Our target is a bacterial DUF6876 domain-containing protein, with this sequence: MKGHKMHLEIQDLSQFTGTQYWYKNSLFPGYTYTDGVKYVATQANAYWLMDAILSHQLIPKVKRELFQQWTLTLTENSAAVLVCDDGNDNVVMQIHIAFTDFPLSEIKMYLTNKVLLLPSEY

Our starting design is a minibinder of 92 residues: QEEFRRRSRSQRRRQYNLLEQLMSAFEEAVEELEEARRNGDDDDDEEYEEQFEALKEKLERVFEEHYEVQDDEFRERREELREKFERELERQ

Predicted complex (target, then binder):
């Protein structure tokens, strides 16, 4: 791996301590996302990540978790693992991502009350 | 021109990855419901039928509204899901 991209830095996320607007997801409009998630999606070309997380709400064992922590972790050969846990170290689902150009080695998002948000906004 | 082609290839790879995640999520959802129905009581059949109908509706809407034109590569998998929905919704 050639090193991280310069489009998004982890300290840029700490500015998002709450949200002014809630945006509807186009594929799954029963869900919304925050200013912080929108920033990540636009700066990292990562609307796919939002859509991937929300698509797994189709799965009953995922949907019934009231609080979800989603963690994307980059692995070797431009692959990644996307993990959903319940916030108490109980893994609900683990998903292999064959390829990603996401610029950070790790990012977390929370899903609760049908809102996708950054931990700093929680 | 080279920069445009590179960005276009990256966009298609992201779109392909998303379509794979969507298909996999629908397939996993159907498999979980099929297993739950096999292990459940006969008295729950109407509840399972409602859940299969909801998944079918979501599949058709998502791919019709957002990916219908670009999704020929996943056509066979979608048709297989449609056949499963028809079997589960027509069971006696």
């Amino acid at each position: 791996m050639k090193g991280h991209k310069m489009h998004l830095e982890i300290q840029d996320l700490s500015q998002f301590t709450g949200t002014q607007y809630w945006y509807k997801n186009s594929l799954f409009p029963g869900y919304t996302y925050t200013d912080g998630v929108k920033y990540v999606a636009t700066q990292a070309n990562a609307y796919w990540l939002m859509d991937a997380i929300l698509s797994h709400q189709l799965i009953p064992k995922v949907k019934r978790e009231l609080f979800q922590q989603w963690t994307l972790t980059l692995t070797e050969n431009s692959a990644a693992v996307l993990v959903c846990d319940d916030g108490n170290d109980n893994v609900v689902m683990q998903i292999h991502i064959a390829f990603t150009d996401f610029p950070l080695s790790e990012i977390k998002m929370y899903l609760t009350n049908k809102v996708l948000l950054l931990p700093s906004e929680y | 021109q080279e920069e445009f082609r590179r960005r276009s290839r990256s966009q298609r790879r992201r779109q392909y990855n998303l379509l794979e995640q969507l298909m996999s999520a629908f397939e996993e959802a159907v498999e979980e419901l099929e297993e739950a129905r096999r292990n459940g009581d006969d008295d729950d059949d109407e509840e399972y039928e409602e859940q299969f109908e909801a998944l079918k509706e979501k599949l058709e809407r998502v791919f019709e509204e957002h990916y219908e034109v670009q999704d020929d590569e996943f056509r066979e998998r979608r048709e297989e899901l449609r056949e499963k929905f028809e079997r589960e919704l027509e069971r006696q």

Let's begin with the site. The target's helices contribute W48, D51, A52, S55, H56, L58, P60, K61 and R64. Its strands add M93, I95, H96 and I97, and its loops bring in L27, F28, N45, I59, F99 and D101.

The binder meets this surface mostly with its first helix, from R13, which rests on the target's F99, to L33, which rests on the target's P60. From the second helix, L55 and K58 lean on the target's L58, while R61 and V62 reach the target's L27.

We compare each variant with the best design so far, which we call the reference. Every structure and every change in binding you will meet is computed, and none has been measured.

## Y67E

Binding to the target under Y67E is predicted to be preserved. Position 67 lies in the binder's second helix, and neither tyrosine nor glutamate keeps steady contact with the target, which probably explains why such a big chemical change is tolerated. Elsewhere, the binder's K58 picks up the target's F28, and its R61 loses a hydrogen bond to the backbone of the target's L27. The starting design remains our reference.

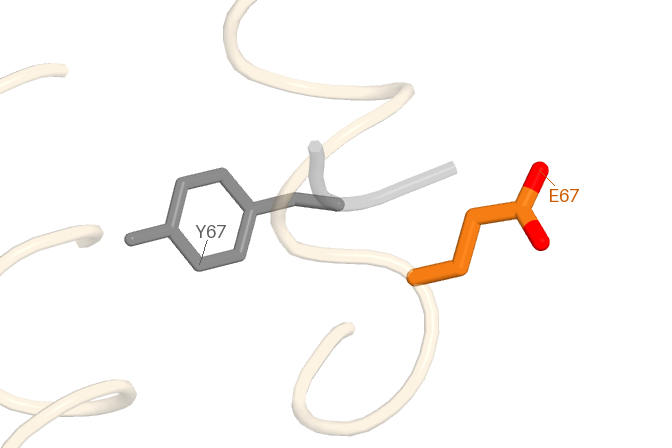
Y67E, with the old binder laid onto the new pose, the old side chain in gray and the new in orange; target residues, blue in these close-ups, are too distant to be drawn here. In every panel, a dashed line is a polar contact in that particular model; the text follows the consensus of the predictions, so the two can differ.

## R13K

R13K seems to leave predicted affinity intact. In the first helix, lysine lies against the target's F99 just as arginine does. Both carry a positive charge on a long hydrocarbon stem, so either can plausibly cover an aromatic ring. We see the same gain at the binder's K58 and loss at its R61 as before, and we keep the arginine.

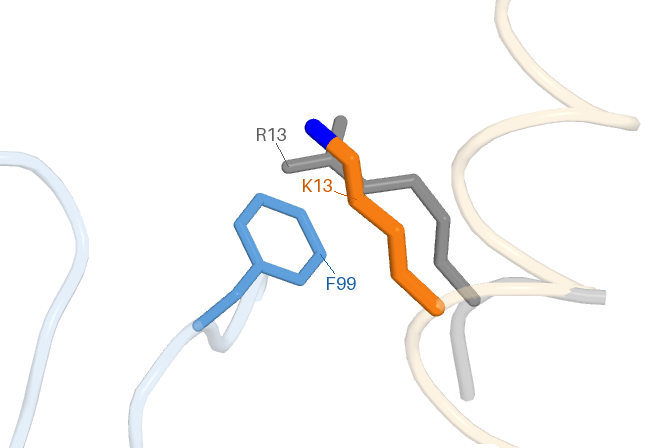
R13K beside the target's F99.

## L22I/E32D/H66Y

It seems that L22I/E32D/H66Y, when placed in the reference, is unfavorable to predicted binding. In the first helix, L22 touches the target's L27, F28 and S55, whereas isoleucine keeps only S55. The shorter aspartate at 32 holds on to the target's P60 but no longer rests on K61 or hydrogen-bonds to its backbone.

The second helix gains something. Where H66 only grazes the target's L27, tyrosine sits against it and hydrogen-bonds to the target's D51. The binder's E65 also reaches L27, though R61 loses its bond there. The losses may outweigh the gains, but we can't separate the three mutations, and none is kept.

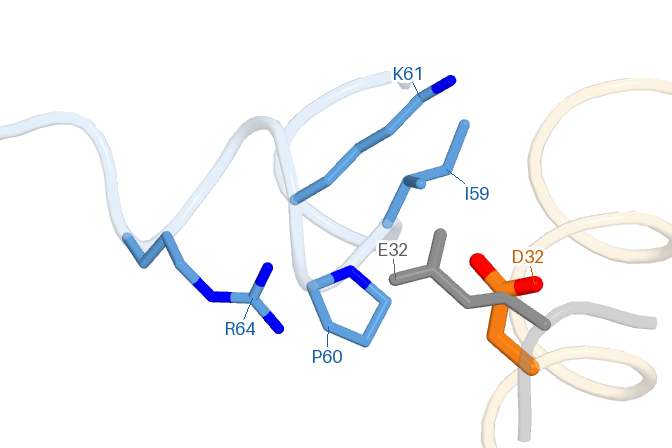
E32D with the target's I59, P60, K61 and R64.

## F26L/A29Q/E32L

Under F26L/A29Q/E32L, modelled binding is severely impaired. The binder takes a different pose, and all three first-helix positions change their contacts. Position 26 lets go of the target's L58. Position 29 trades the target's I59 for F28 while keeping L58, and position 32 leaves the target's P60 and K61 for H56. Perhaps glutamine is too long for the space alanine fills, and a leucine side chain cannot replace glutamate's hydrogen bond. The reference stands.

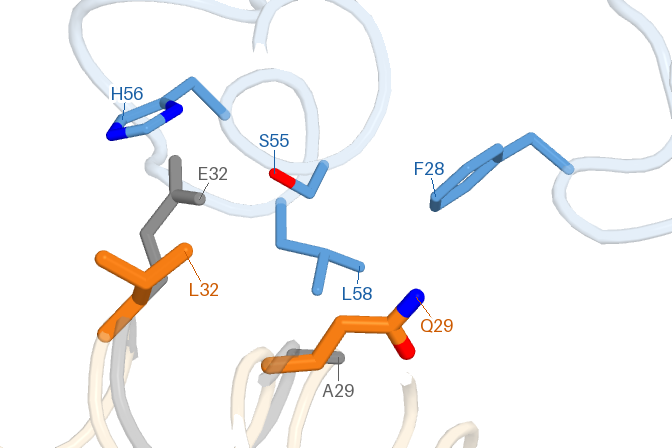
E32L and A29Q near the target's F28, S55, H56 and L58, with the old binder laid onto the new pose.

## L33D

L33D seems to diminish predicted affinity sharply. In the reference, this first-helix leucine covers the ring of the target's P60. With aspartate, the binder can't be placed reliably, so we have no new contacts to read. A reasonable inference is that a short, charged side chain is a poor partner for that nonpolar ring. We keep the leucine.

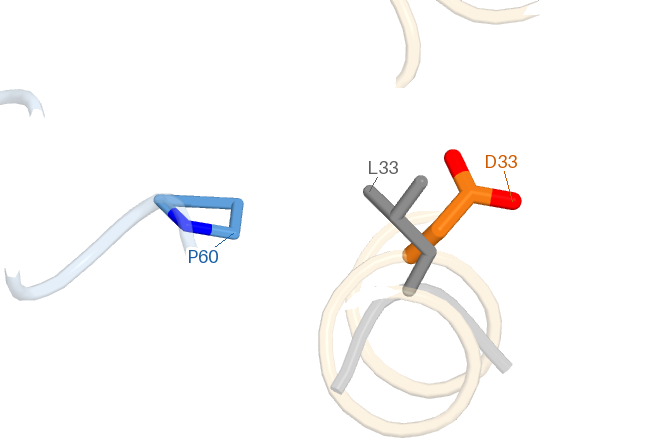
L33D beside the target's P60.

## R13M/E32R/L55Y

Placed in the reference, R13M/E32R/L55Y appears highly unfavorable to computed binding. The original residues meet the target at F99, at P60 and K61, and at L58, respectively, and the variant has no dependable pose. Reversing the charge at 32 could repel the target's K61 and R64, and tyrosine could crowd its L58. With three simultaneous mutations these remain guesses, and we carry none forward.

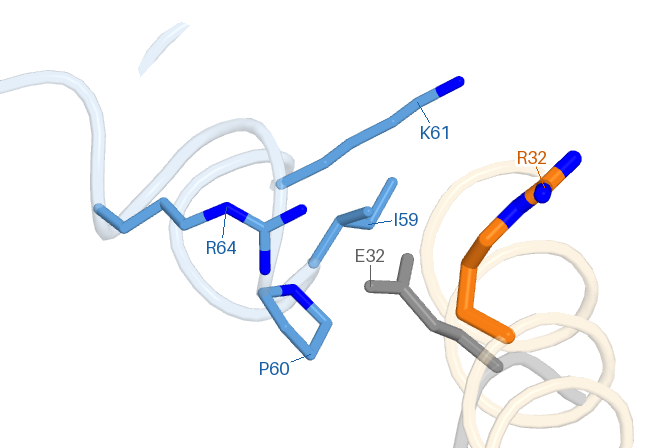
E32R with the target's I59, P60, K61 and R64.

## L22I/A29I/R61E

Binding under L22I/A29I/R61E is predicted to be greatly impaired. Again no trustworthy arrangement emerges. In the reference, the binder's small A29 nestles against the target's L58 and I59, where a branched isoleucine may not fit. The binder's L22 and R61 both engage the target's loop at L27, and a glutamate side chain cannot donate the hydrogen bond that arginine does. Any of these could contribute, and the reference is unchanged.

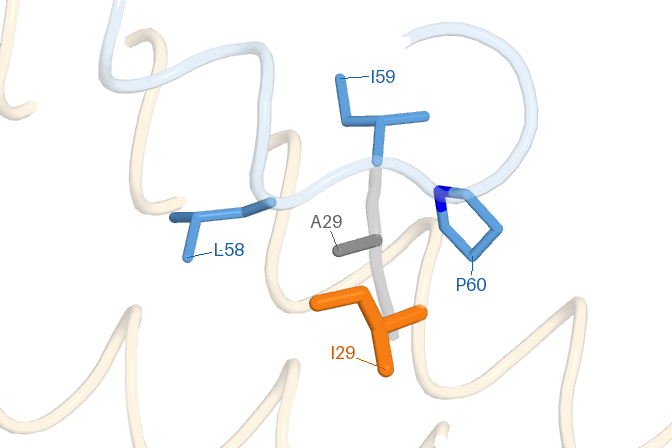
A29I near the target's L58, I59 and P60, with the variant laid onto the earlier design's pose.

## L55W

L55W seems to weaken modelled affinity a great deal. Tryptophan at this second-helix position still touches the target's L58, but the binder's F26, A29 and K58 all lose their hold on that residue. Instead, K58 turns to the target's L27 backbone and F28, and Q21 reaches the target's H56. It looks as though one oversized ring breaks up the cluster around the target's L58. We set it aside.

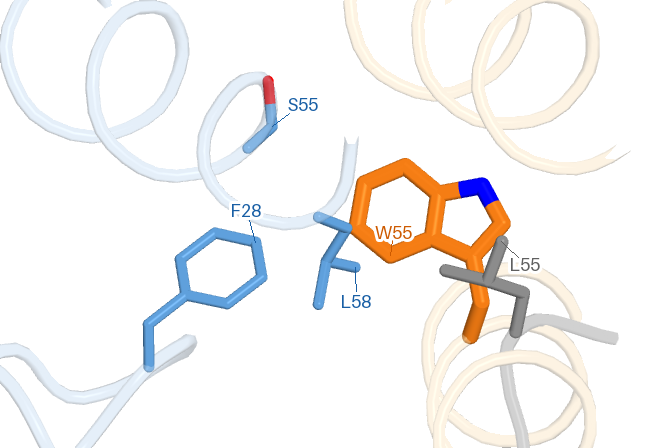
L55W with the target's F28, S55 and L58, the old binder laid onto the new pose.

## L55A

It seems that L55A, introduced into the reference, is very unfavorable to predicted binding. The binder now finds no convincing position on the target. Alanine probably falls short of the target's L58, leaving a gap where leucine makes contact. Taken with the tryptophan result, this suggests that size matters in both directions, and leucine stays.

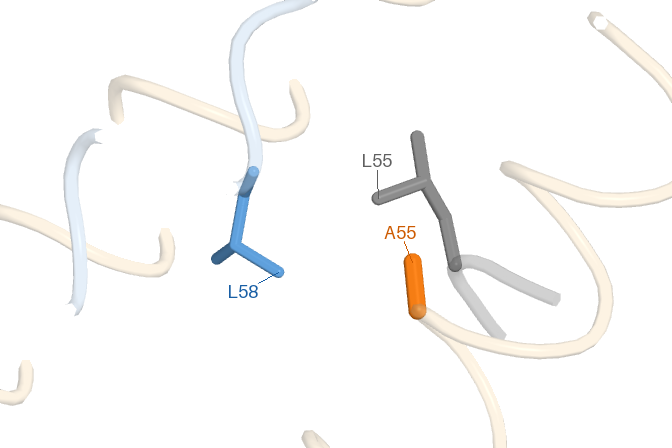
L55A beside the target's L58, with the variant laid onto the earlier design's pose.

## Q21L

Binding to the target under Q21L is predicted to improve. Glutamine, in the first helix, lies against the target's A52 and I97. Leucine keeps both and adds W48. These neighbors are hydrophobic, so they likely suit a hydrocarbon side chain better than an amide that needs hydrogen-bonding partners. The gain comes even though the binder's R61 loses its bond to the target's L27 backbone. This variant becomes our reference.

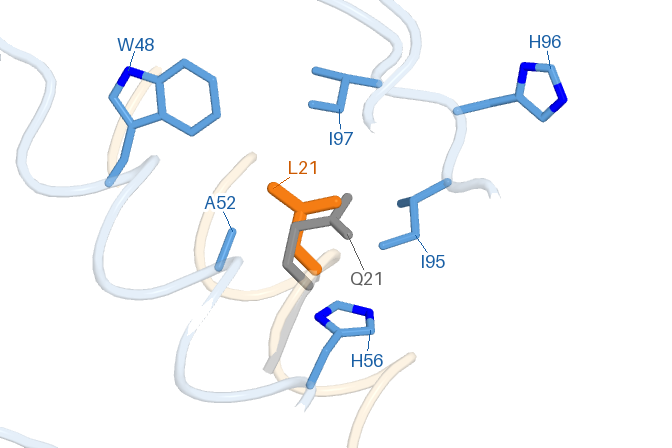
Q21L among the target's W48, A52, H56, I95, H96 and I97.

## E28Q

E28Q seems to leave computed affinity about where it is. In the first helix, glutamate touches the target's I59 and M93, and glutamine retains only I59. The two side chains are similar in shape, and apparently neither the charge nor the methionine contact is essential. We continue with Q21L alone.

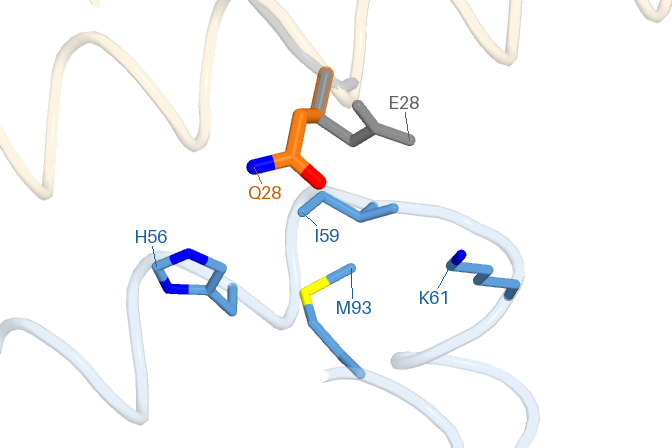
E28Q with the target's H56, I59, K61 and M93.

## L55E

When placed in the reference, L55E looks strongly unfavorable to modelled binding. Yet glutamate still touches the target's L58 and adds a salt bridge to its K63, while the binder's L22 and H66 gain contacts with the target's S55 and L27, respectively. So the contacts don't explain the result. One possibility is that partly burying a charge beside the target's L58 costs more than the salt bridge returns. Leucine is retained.

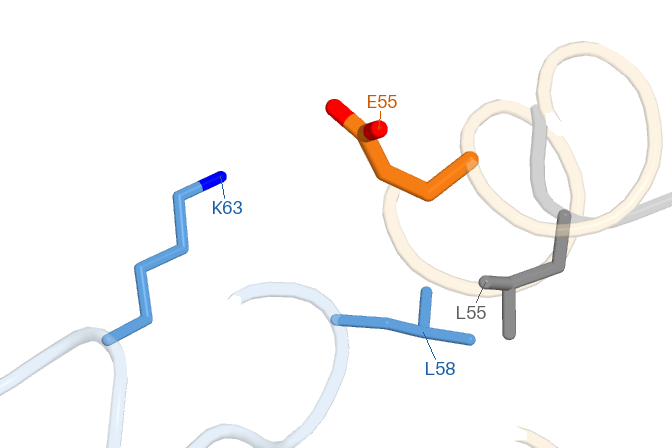
L55E with the target's L58 and K63.

## N17D/A29V/L55P

Under N17D/A29V/L55P, binding is expected to be badly impaired. In the reference, N17 hydrogen-bonds to the backbone of the target's F99, and A29 and L55 both meet the target's L58. The variant's pose is too uncertain to interpret. Proline tends to disrupt helices, and valine adds bulk at a close contact, so both are suspects, though neither is tested alone. We keep none of the three.

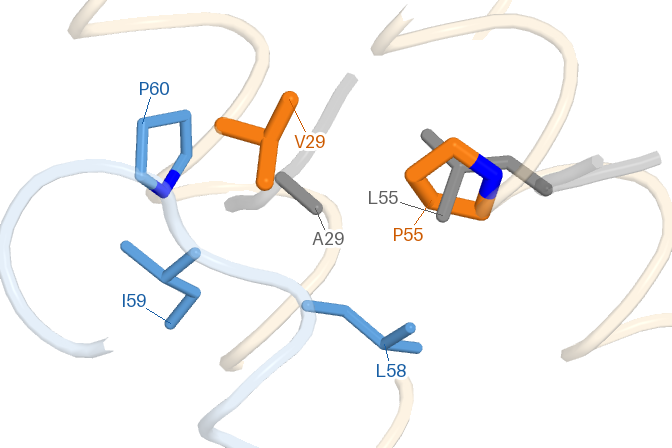
A29V and L55P near the target's L58, I59 and P60.

## S10L/N17V/Q51A

S10L/N17V/Q51A seems to enhance predicted affinity. In the first helix, S10 has no lasting contact, whereas leucine reaches the target's F99. Valine at 17 gives up the hydrogen bond to the F99 backbone and only brushes the target's I97 and F99. Position 51, in the second helix, makes no steady contact before or after, and the binder's L21 slips off the target's A52.

New hydrophobic cover for F99 is an appealing explanation, and alanine may also steady its helix, but the credit belongs to the set. All three join Q21L in the new reference.

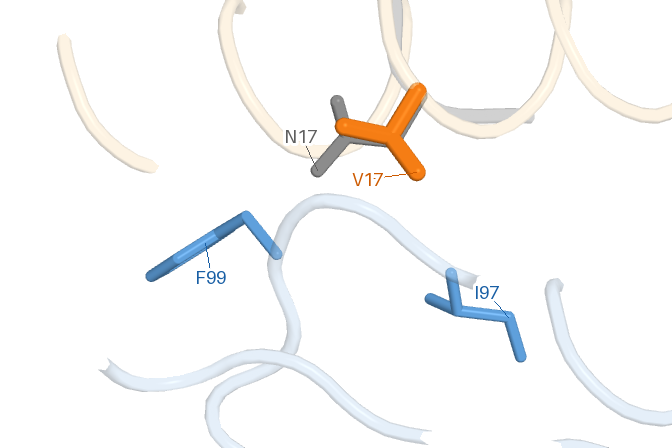
N17V beside the target's I97 and F99.

## Q11E/L18M/L22H

It seems that Q11E/L18M/L22H, added to this reference, is unfavorable to computed binding. All three sit in the first helix. Position 11 has no steady partner either way. Methionine at 18 keeps the target's W48 and D51 and adds A52, while histidine at 22 touches the target as lightly as leucine does, and no longer reaches F28.

The pose also shifts. New contacts appear, including a salt bridge from the binder's E47 to the target's K114, but F26 loses the target's L58, A29 loses its I59, and E32 loses the hydrogen bond to its K61 backbone. Loosening that patch may be the greater cost. The reference holds.

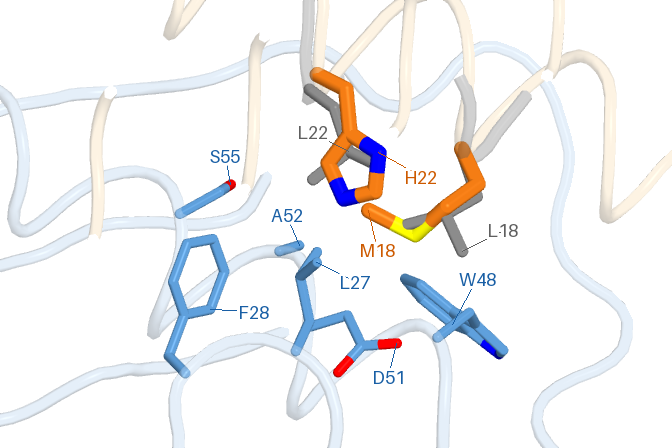
L18M and L22H with the target's L27, F28, W48, D51, A52 and S55.

## L22F

Modelled binding under L22F is preserved. Leucine in this reference only skims the target's L27, F28, D51 and S55, and the larger phenylalanine settles against them. The binder's K58 and R61 gain hydrogen bonds to the target's backbone at L27 and S26, respectively, but K58 leaves the target's L58. These changes may cancel, and a busier interface need not mean stronger predicted binding. We stay with leucine.

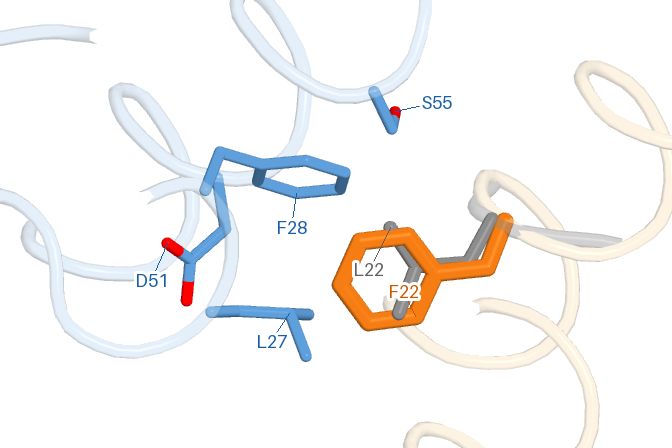
L22F with the target's L27, F28, D51 and S55.

## L10M/L21A/A25S

L10M/L21A/A25S seems to diminish predicted affinity drastically. Along the first helix, methionine at 10 keeps the target's F99 and adds D101. Alanine at 21 loses the target's W48 and I97, leaving only faint contact with A52, S55 and H56. At 25, where alanine rests on the target's S55 and H56, serine hydrogen-bonds to both.

Those bonds may gain little, since a hydroxyl must give up water to form them. The lost leucine at 21 is a natural suspect, given Q21L, although this variant doesn't isolate it. None of these mutations is kept.

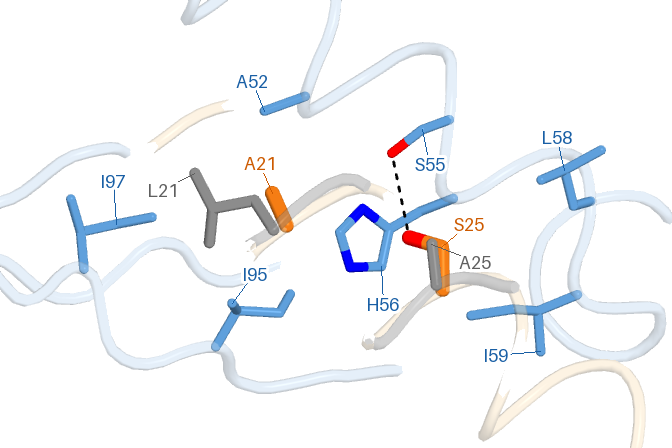
A25S and L21A among the target's A52, S55, H56, L58, I59, I95 and I97.

## The final design and what the target wants

The best design overall is S10L/N17V/Q21L/Q51A. It is predicted to bind far better than the starting design, and its interface is modelled with confidence.

Here is its sequence: QEEFRRRSRLQRRRQYVLLELLMSAFEEAVEELEEARRNGDDDDDEEYEEAFEALKEKLERVFEEHYEVQDDEFRERREELREKFERELERQ

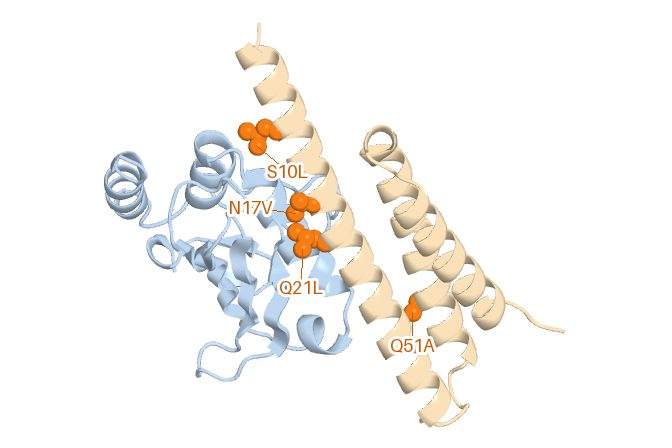
The whole final complex, with the target in pale blue, the binder in pale orange and the side chains that differ from the start as orange spheres.

So what do the predictions favor? At one end of the site, they favor nonpolar side chains on the target's W48, I97 and F99. Leucine at binder position 21 is the clearest case, while L10 and V17 are supported only as a set with A51. Nearby, the binder's L18 covers the target's W48 and D51, its R14 pairs with the target's D101, and position 13 accepts arginine or lysine.

At the other end, they favor a close fit around the target's L58, I59 and P60. That means leucine at binder positions 33 and 55, with 55 tolerating none of tryptophan, alanine or glutamate. On the weaker evidence of combined mutations, it also means small alanines at 25 and 29, an aromatic ring at 26, and glutamate at 32, which in the final design reaches the target's K61 backbone and forms a salt bridge with its R64.

There is some freedom for phenylalanine at binder position 22, glutamine at 28 and glutamate at 67. What the predictions discourage is putting a negative charge at 33 or 55, overfilling or hollowing out the cluster around the target's L58, and trading well-fitted hydrophobic contacts for extra polar ones.